Student: The target is the alanyl tRNA synthetase second additional domain protein from Thermogymnomonas acidicola.

Target sequence: MIDTWSDGVAIHLISHDTYPDNIKGKEVRQLINWDIRYGHMKFRTALRIMTGIAYRDYKVANRVNQTYDDQAWVDLEIPEINEEIVKKIEDETNAIISRGEKVDFTYKKRDEVVSNHDFMTMTRGNIPEFPEIRLVKIGDLPYQPDFGTHVHNTKEVGKVIFKTTLIKGKVSKRVIVSLA

Starting minibinder: MKISILDQDEDVLIVGPLELDEPDFEIFEENIKNGIDIQIIKEENGFKIRFKDGDDENDFIDIDIEFIDDN

This is the structural model for those sequences.
């Protein structure tokens, strides 16, 4: 169990693990593998574009998604989904990316979010117990609760490619996303 | 910004800078303050701090903490 707190200058993690005595007070280098992290940020932004379109046009929830180092997926819970619908979403997603829309954030108090029908629908009622809930805004798409990392502009994502599969002869709701 | 690891008596074990821009820092701080899936993983020459990126079960931010060899 890690206890955490912040004093506005540093974030402190209290560890109950055992460490060698000779590490106390030593300076360290803290590194993020930026290529991997940036790739995940590109995918997260792409997914929020897709889910924004899906909610705008179909009013469907979308919390089932994952990002990986080299691909992502999202379940589009659109009734009677087919290749034409997926292609339309792909084309608009790439148009938004090519236009270069800003990825903006705002915060609302949790009470305001849980009383909002749209946000509760988008999240299937799964709102974290934070005092304030972060909302992402991409171009003209609806605000969406999402507290993960994103690129700053949709153009950073680059062109995306959607892949679908057939399950029992029907287009699967799960769309796999890769970067061209 | 800095991330420090403290022992149970809040004595400083490790501290070092982490360079994130301000929007990413807010997300990082929010996730840490709320205790979502934070791990300290011992490595051969240092540590890894791992925490979730948002609600995604398999999307982790890994921060590698390496001791400075020439110290």
């Amino acid at each position: 169990m890690i206890d955490t707190w912040s004093d506005g200058v540093a974030i402190h993690l209290i560890s109950h693990d055992t460490y060698p005595d000779n590490i106390k007070g030593k300076e360290v280098r803290q590194l993020i593998n930026w290529d991997i992290r940036y790739g995940h940020m590109k995918f997260r932004t792409a997914l929020r574009i897709m889910t924004g379109i899906a909610y705008r046009d179909y009013k469907v929830a979308n919390r089932v998604n994952q990002t990986y180092d080299d691909q992502a997926w999202v379940d589009l819970e659109i009734p009677e989904i087919n290749e034409e619908i997926v292609k339309k979403i792909e084309d608009e997603t790439n148009a938004i990316i090519s236009r270069g829309e800003k990825v903006d954030f705002t915060y609302k108090k949790r009470d305001e979010v849980v009383s909002n029908h749209d946000f509760m629908t988008m999240t299937r009622g799964n709102i974290p117990e934070f005092p304030e809930i972060r909302l992402v805004k991409i171009g003209d798409l609806p605000y969406q609760p999402d507290f993960g990392t994103h690129v700053h502009n949709t153009k950073e994502v680059g062109k995306v490619i959607f892949k679908t599969t057939l399950i029992k002869g029907k287009v699967s709701k799960r769309v796999i996303v890769s970067l061209a | 910004m800095k991330i420090s690891i403290l022992d149970q008596d809040e004595d400083v074990l490790i501290v070092g800078p982490l360079e994130l821009d301000e929007p990413d820092f807010e997300i990082f701080e929010e996730n840490i303050k709320n205790g979502i899936d934070i791990q300290i993983i011992k490595e051969e020459n240092g540590f890894k701090i791992r925490f979730k990126d948002g609600d995604d079960e398999n999307d982790f931010i890994d921060i590698d903490i390496e001791f400075i060899d020439d110290n």

Tutor: Every structure and effect on binding here comes from computation, not experiment.

Student: Would the binder mutations I5L, G16T and P23E be a gain or a loss for binding?

Tutor: A predicted gain, so they carry forward. Leu5 settles against target Tyr19, which isoleucine only grazed. Thr16 packs on target Val28, replacing glycine's backbone hydrogen bond to target Gln30, and Glu23 reaches target Phe105. The added packing may help, though no single mutation can be credited.

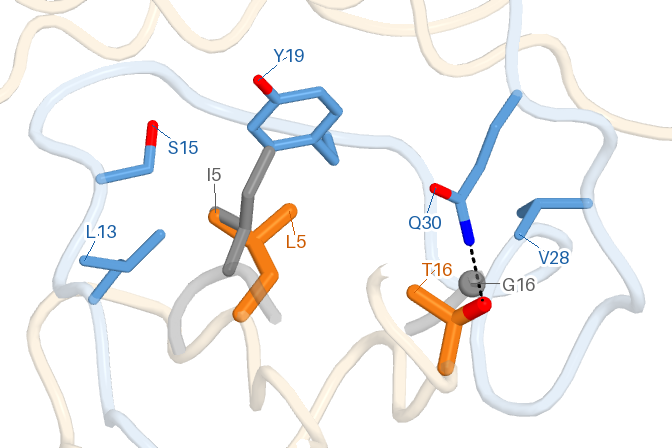
I5L and G16T near target Leu13, Tyr19, Val28 and Gln30, with old side chains gray, new ones orange and target residues blue. Throughout, dashed lines are the polar contacts of just the one model drawn; some don't hold up in repeat predictions, and the text doesn't count them.

Student: Could E19S with I68L boost affinity?

Tutor: No, predicted binding stays about level, so neither is kept. Ser19 retains the backbone hydrogen bond to target Gln30, which needs no particular side chain. Leu68, as large and greasy as isoleucine, covers the same target residues, Glu27, Val28 and Arg29.

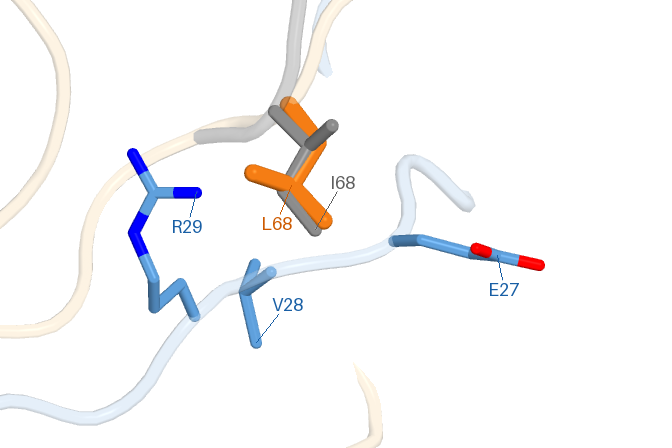
I68L beside target Glu27, Val28 and Arg29.

Student: Do S4L and I68V bring stronger binding than the best design so far?

Tutor: No, modelled binding weakens. Leu4 keeps serine's backbone bonds to target Ile11 and Leu13 and adds packing on target Ala10. The shorter Val68 no longer reaches target Arg29, which may be the cost, although Leu4 could share the blame.

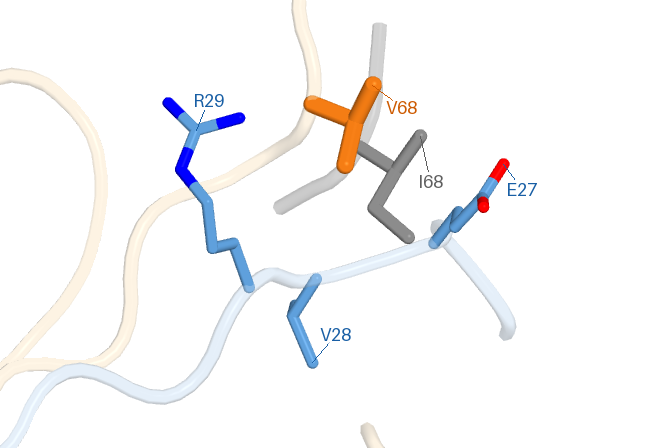
I68V beside target Glu27, Val28 and Arg29.

Student: Would a mutant with S4D, E30G and N58G be preferred?

Tutor: No, the best design so far is predicted to bind far better. Asp4 loses the backbone bonds to target Ile11 and Leu13 that pair the binder's first strand with the target. Binder positions 30 and 58 had little contact to lose, but glycine may loosen the helix at 30, and aspartate generally suits strands poorly.

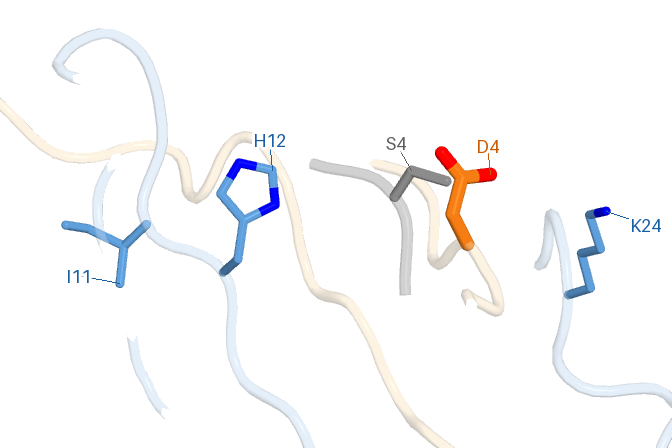
S4D with target Ile11, His12 and Lys24.

Student: Are L13W, N34K and K42W a gain or a loss?

Tutor: A predicted loss. Trp13 adds packing on target Lys24, Trp42 adds target Pro20 and Ile23, and Lys34 touches target Phe130 as asparagine did. However, binder Leu6 loses its backbone bond to target Ser15. Perhaps the bulky rings disturb the neighboring strand pairing.

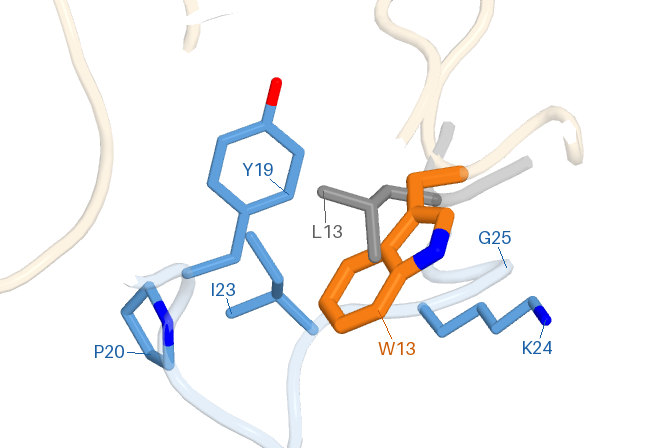
L13W among target Tyr19, Pro20, Ile23, Lys24 and Gly25.

Student: Could D24A raise affinity?

Tutor: Yes, it is predicted to, and it is kept. Asp24 formed a salt bridge with target Arg37, which alanine hardly touches, but binder Asp21 takes over that bridge. Plausibly the arginine needs only one partner here, while alanine favors the helix and reduces crowding of negative charges.

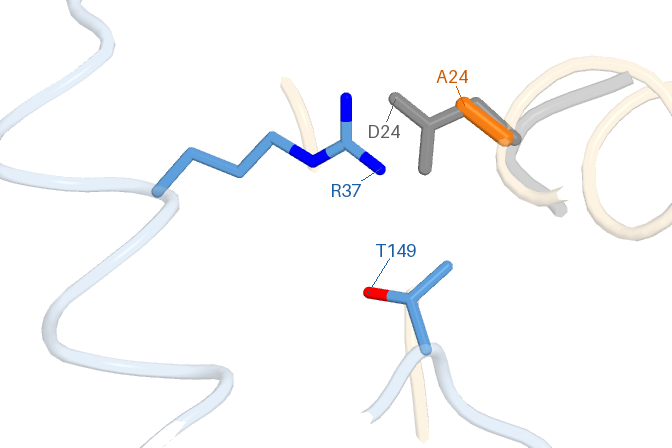
D24A near target Arg37 and Thr149.

Student: Do E30I and D56S strengthen binding?

Tutor: Yes, stronger binding is predicted, and both carry forward. Ile30 gives up a hydrogen bond to target Tyr107 but packs on both that ring and target Phe147, an aromatic patch that seems to suit a hydrophobic side chain. Ser56 trades hydrogen bonds with target Thr67 for one with Gln66, and packs on Asn65. Either mutation could be responsible.

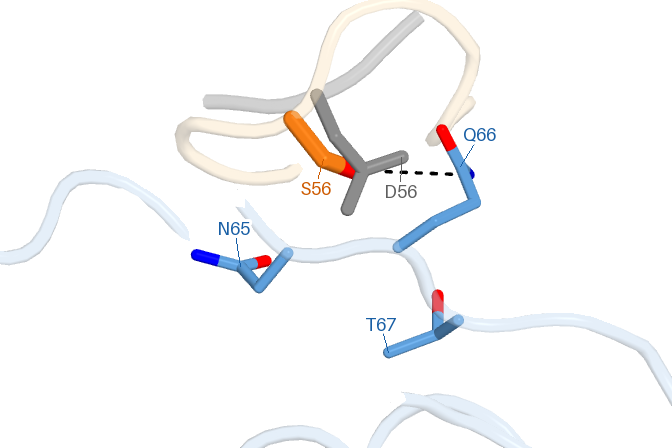
D56S beside target Asn65, Gln66 and Thr67.

Student: Would the I3E, L6S mutant engage the target better?

Tutor: No, the prediction favors the best design so far. Leu6 packed on target Trp5 and Ile14 and made backbone bonds to target Leu13 and Ser15. Ser6 loses all of this, Glu3 makes only glancing contact, and the binder shifts. That strand probably needs hydrophobic side chains to hold its place.

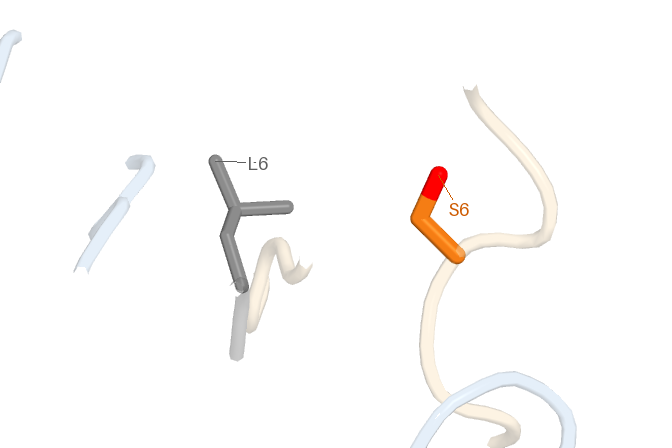
L6S, with the old binder laid onto the new pose and no target residue near enough to draw.

Student: Would L13F with E66Q be a gain or a loss?

Tutor: A loss, by the prediction. Phe13 moves from target Ile23 to Ile14 and loses the backbone bond to target Gly25, while binder Met1 leaves target Ala10 and Ile11. Neutral Gln66 keeps its backbone bond to target Arg29 but cannot form the salt bridge. Either the ring or the missing charge could be at fault.

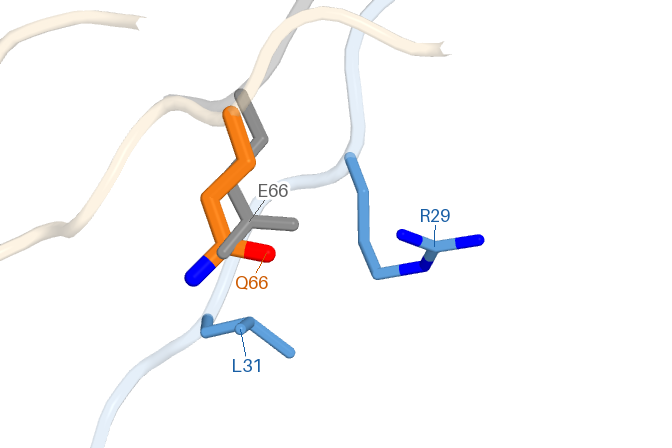
E66Q beside target Arg29 and Leu31.

Student: Could I3L and F25L boost affinity?

Tutor: Yes, a boost is predicted, and both are kept. Ile3 only brushed target Ile11, whereas Leu3 packs on target Leu13. Leu25 gives up most of phenylalanine's contact with target Ile11. The new leucine-to-leucine packing may outweigh that, but the mutations are not tested separately.

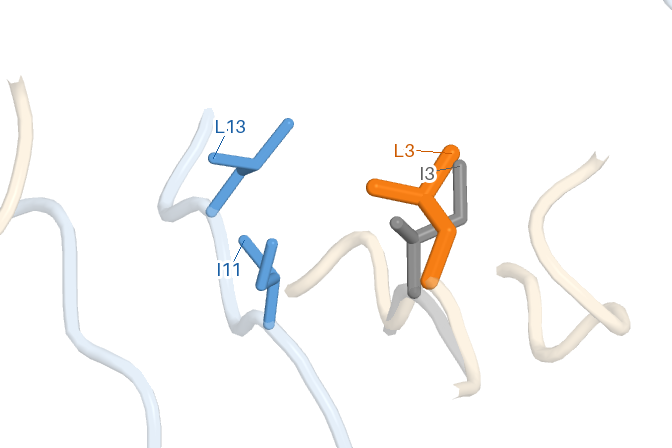
I3L near target Ile11 and Leu13.

Student: Do T16Y, E23P and I40M give stronger binding?

Tutor: No, computed binding weakens and the binder shifts. In the best design so far, Glu23 forms a salt bridge with target Arg134 and a hydrogen bond to the target's His150 backbone; proline makes neither. Tyr16 leaves target Val28 and Gln30 for Val9 and Ala10. Met40 extends its packing beyond target Leu13, apparently without compensating.

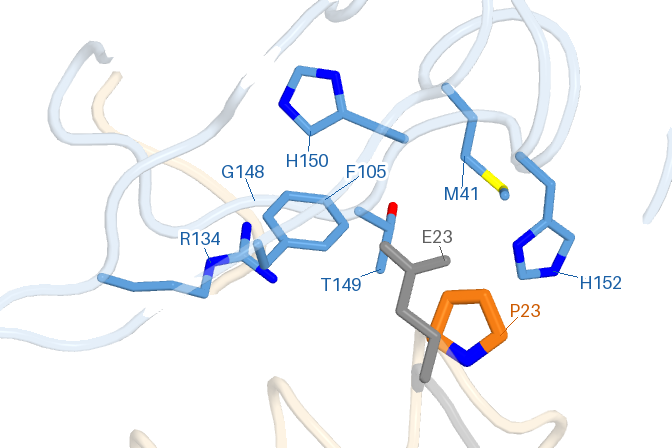
E23P near target Phe105, Arg134, Thr149 and His150.

Student: Would a mutant with D62G and F67H be preferred?

Tutor: No, it is predicted to be far worse, with no reliable bound arrangement. Phe67 lay against target Tyr19 and Ile23, a hydrophobic surface that probably suits polar histidine less. Asp62 hardly met the target, but glycine could destabilize its strand.

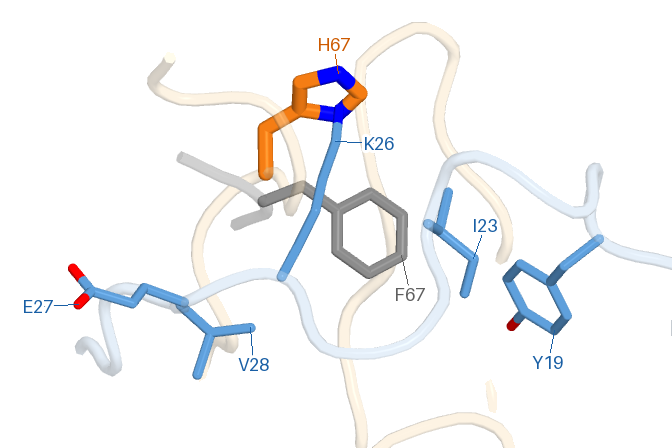
F67H, with the mutant laid onto the earlier pose, near target Tyr19, Ile23 and Val28.

Student: Are E26D, E29F and E57K a gain or a loss?

Tutor: A modelled loss, with the binder repositioned. The shorter Asp26 loses glutamate's hydrogen bond to target Tyr107. Phe29 packs on target Ser6 and Ile11 but cannot hydrogen bond to the serine. Position 57 only skims target Gln66 either way, so the lost bonds on the binder's helix seem the likelier cause.

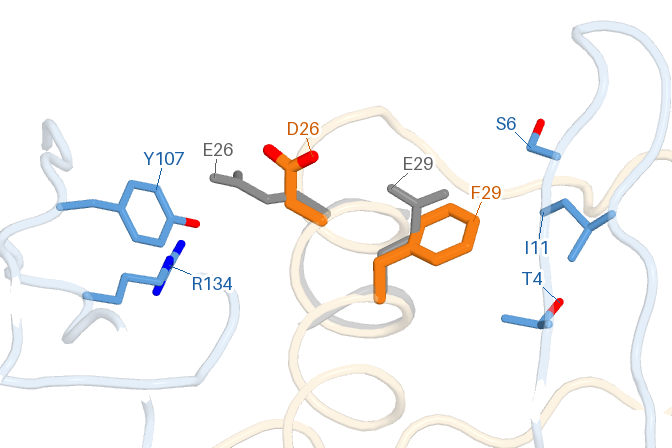
E29F and E26D near target Ser6, Ile11, Tyr107 and Arg134.

Student: Could L3A with E29Q improve affinity?

Tutor: No, predicted affinity falls. The binder moves, leaving Ala3 against target Glu27 instead of Leu13, and Gln29 loses the hydrogen bond to target Ser6 without finding another steady partner. Alanine may be too small to anchor the strand, though the glutamate may matter too.

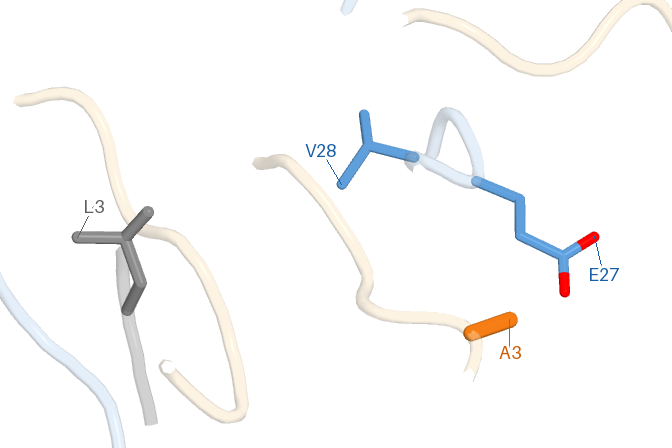
L3A, with the old binder laid onto the new pose, near target Glu27 and Val28.

Student: Do M1I and E26P bring stronger binding?

Tutor: No, the prediction is far worse, and no dependable pose emerges. Met1 lay along target Gly8 through Ile11, where branched isoleucine may fit differently. Proline cannot replace Glu26's hydrogen bond to target Tyr107 and may distort the helix.

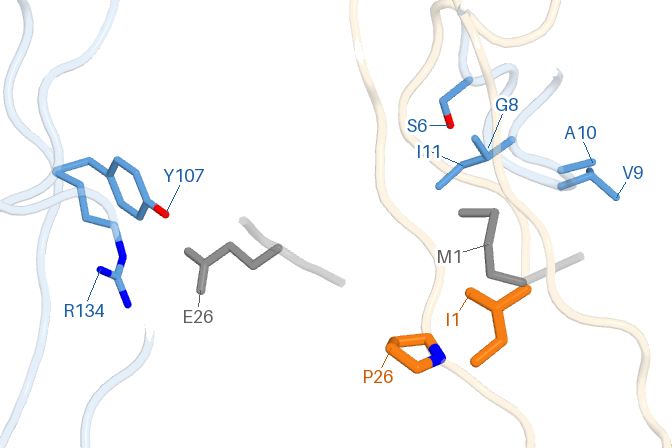
M1I and E26P, with the mutant laid onto the earlier pose, near target Gly8, Val9, Ala10, Ile11 and Tyr107.

Student: Would the L20G, E66R mutant be the better binder?

Tutor: No, the best design so far is favored by a wide predicted margin. Arg66 keeps the backbone bond to target Arg29 but replaces the salt bridge with a like charge, and the binder shifts. As with Gln66, losing the acid may hurt. Gly20 gives up only faint contact with target Ile32, though it could slacken its loop.

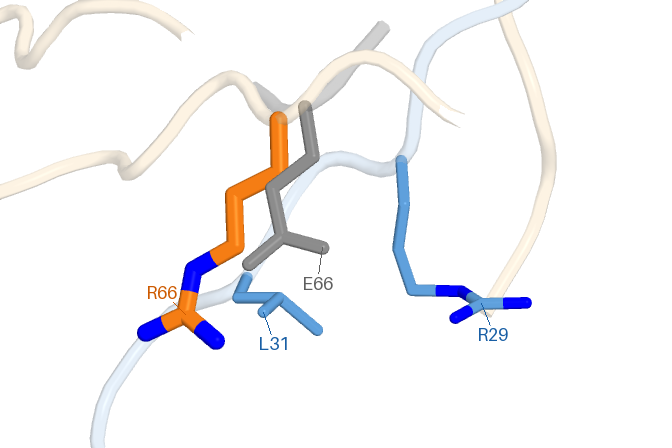
E66R beside target Arg29 and Leu31.

Student: Would F47R and I68A be a gain or a loss?

Tutor: A large predicted loss, with the binder displaced. Phe47 only grazed target Tyr19, while Arg47 packs on it and forms a salt bridge with target Asp17; even so, replacing phenylalanine may upset the binder's core. Ala68 keeps its backbone bond to target Glu27 but loses all packing on Glu27, Val28 and Arg29. Together with Leu68 and Val68, this suggests size matters there.

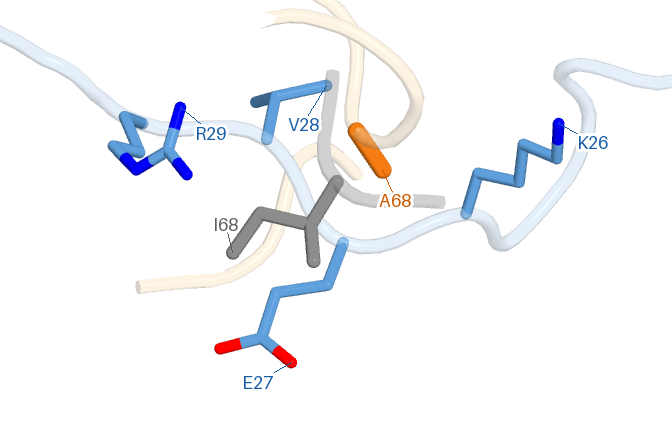
I68A beside target Lys26, Glu27, Val28 and Arg29.

Student: Which design is best overall?

Tutor: The one carrying I3L, I5L, G16T, P23E, D24A, F25L, E30I and D56S. It is predicted to bind far better than the start, with a confidently modelled interface.

Final sequence: MKLSLLDQDEDVLIVTPLELDEEALEIFEINIKNGIDIQIIKEENGFKIRFKDGDSENDFIDIDIEFIDDN

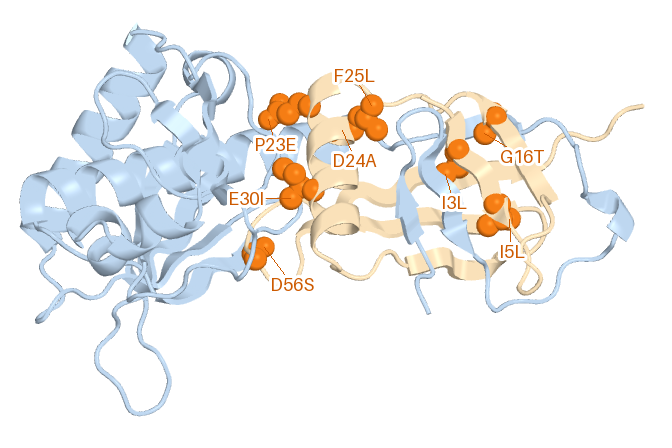
The final complex, with the target pale blue, the binder pale orange and side chains that differ from the start as orange spheres.

Student: What does this target want from a binder?

Tutor: The predictions favor backbone pairing along two stretches: binder residues 2, 4 and 6 with target Val9 through Ser15, and binder residues 64, 66 and 68 with target Glu27 through Leu31. Hydrophobic side chains support them: Met1, leucines at 3, 5, 6 and 13, Phe67, and isoleucine or leucine at 68. Binder Ile30 suits the target's Tyr107 and Phe147.

They also favor well-placed acids: binder Asp21, Glu23 and Glu66 facing target Arg37, Arg134 and Arg29, and binder Glu26 and Glu29 hydrogen bonding to target Tyr107 and Ser6. Binder Asp53 and Asp59 pair with target Arg44, though neither is varied. Small residues do well at binder positions 24 and 56.

Most mutations come in groups, so individual assignments are tentative. Still, the predictions argue against shrinking the hydrophobic anchors, putting aromatic rings at binder position 13, removing the acid at 66, replacing Ser4 with leucine or aspartate, and adding glycine or proline within the helix or strands.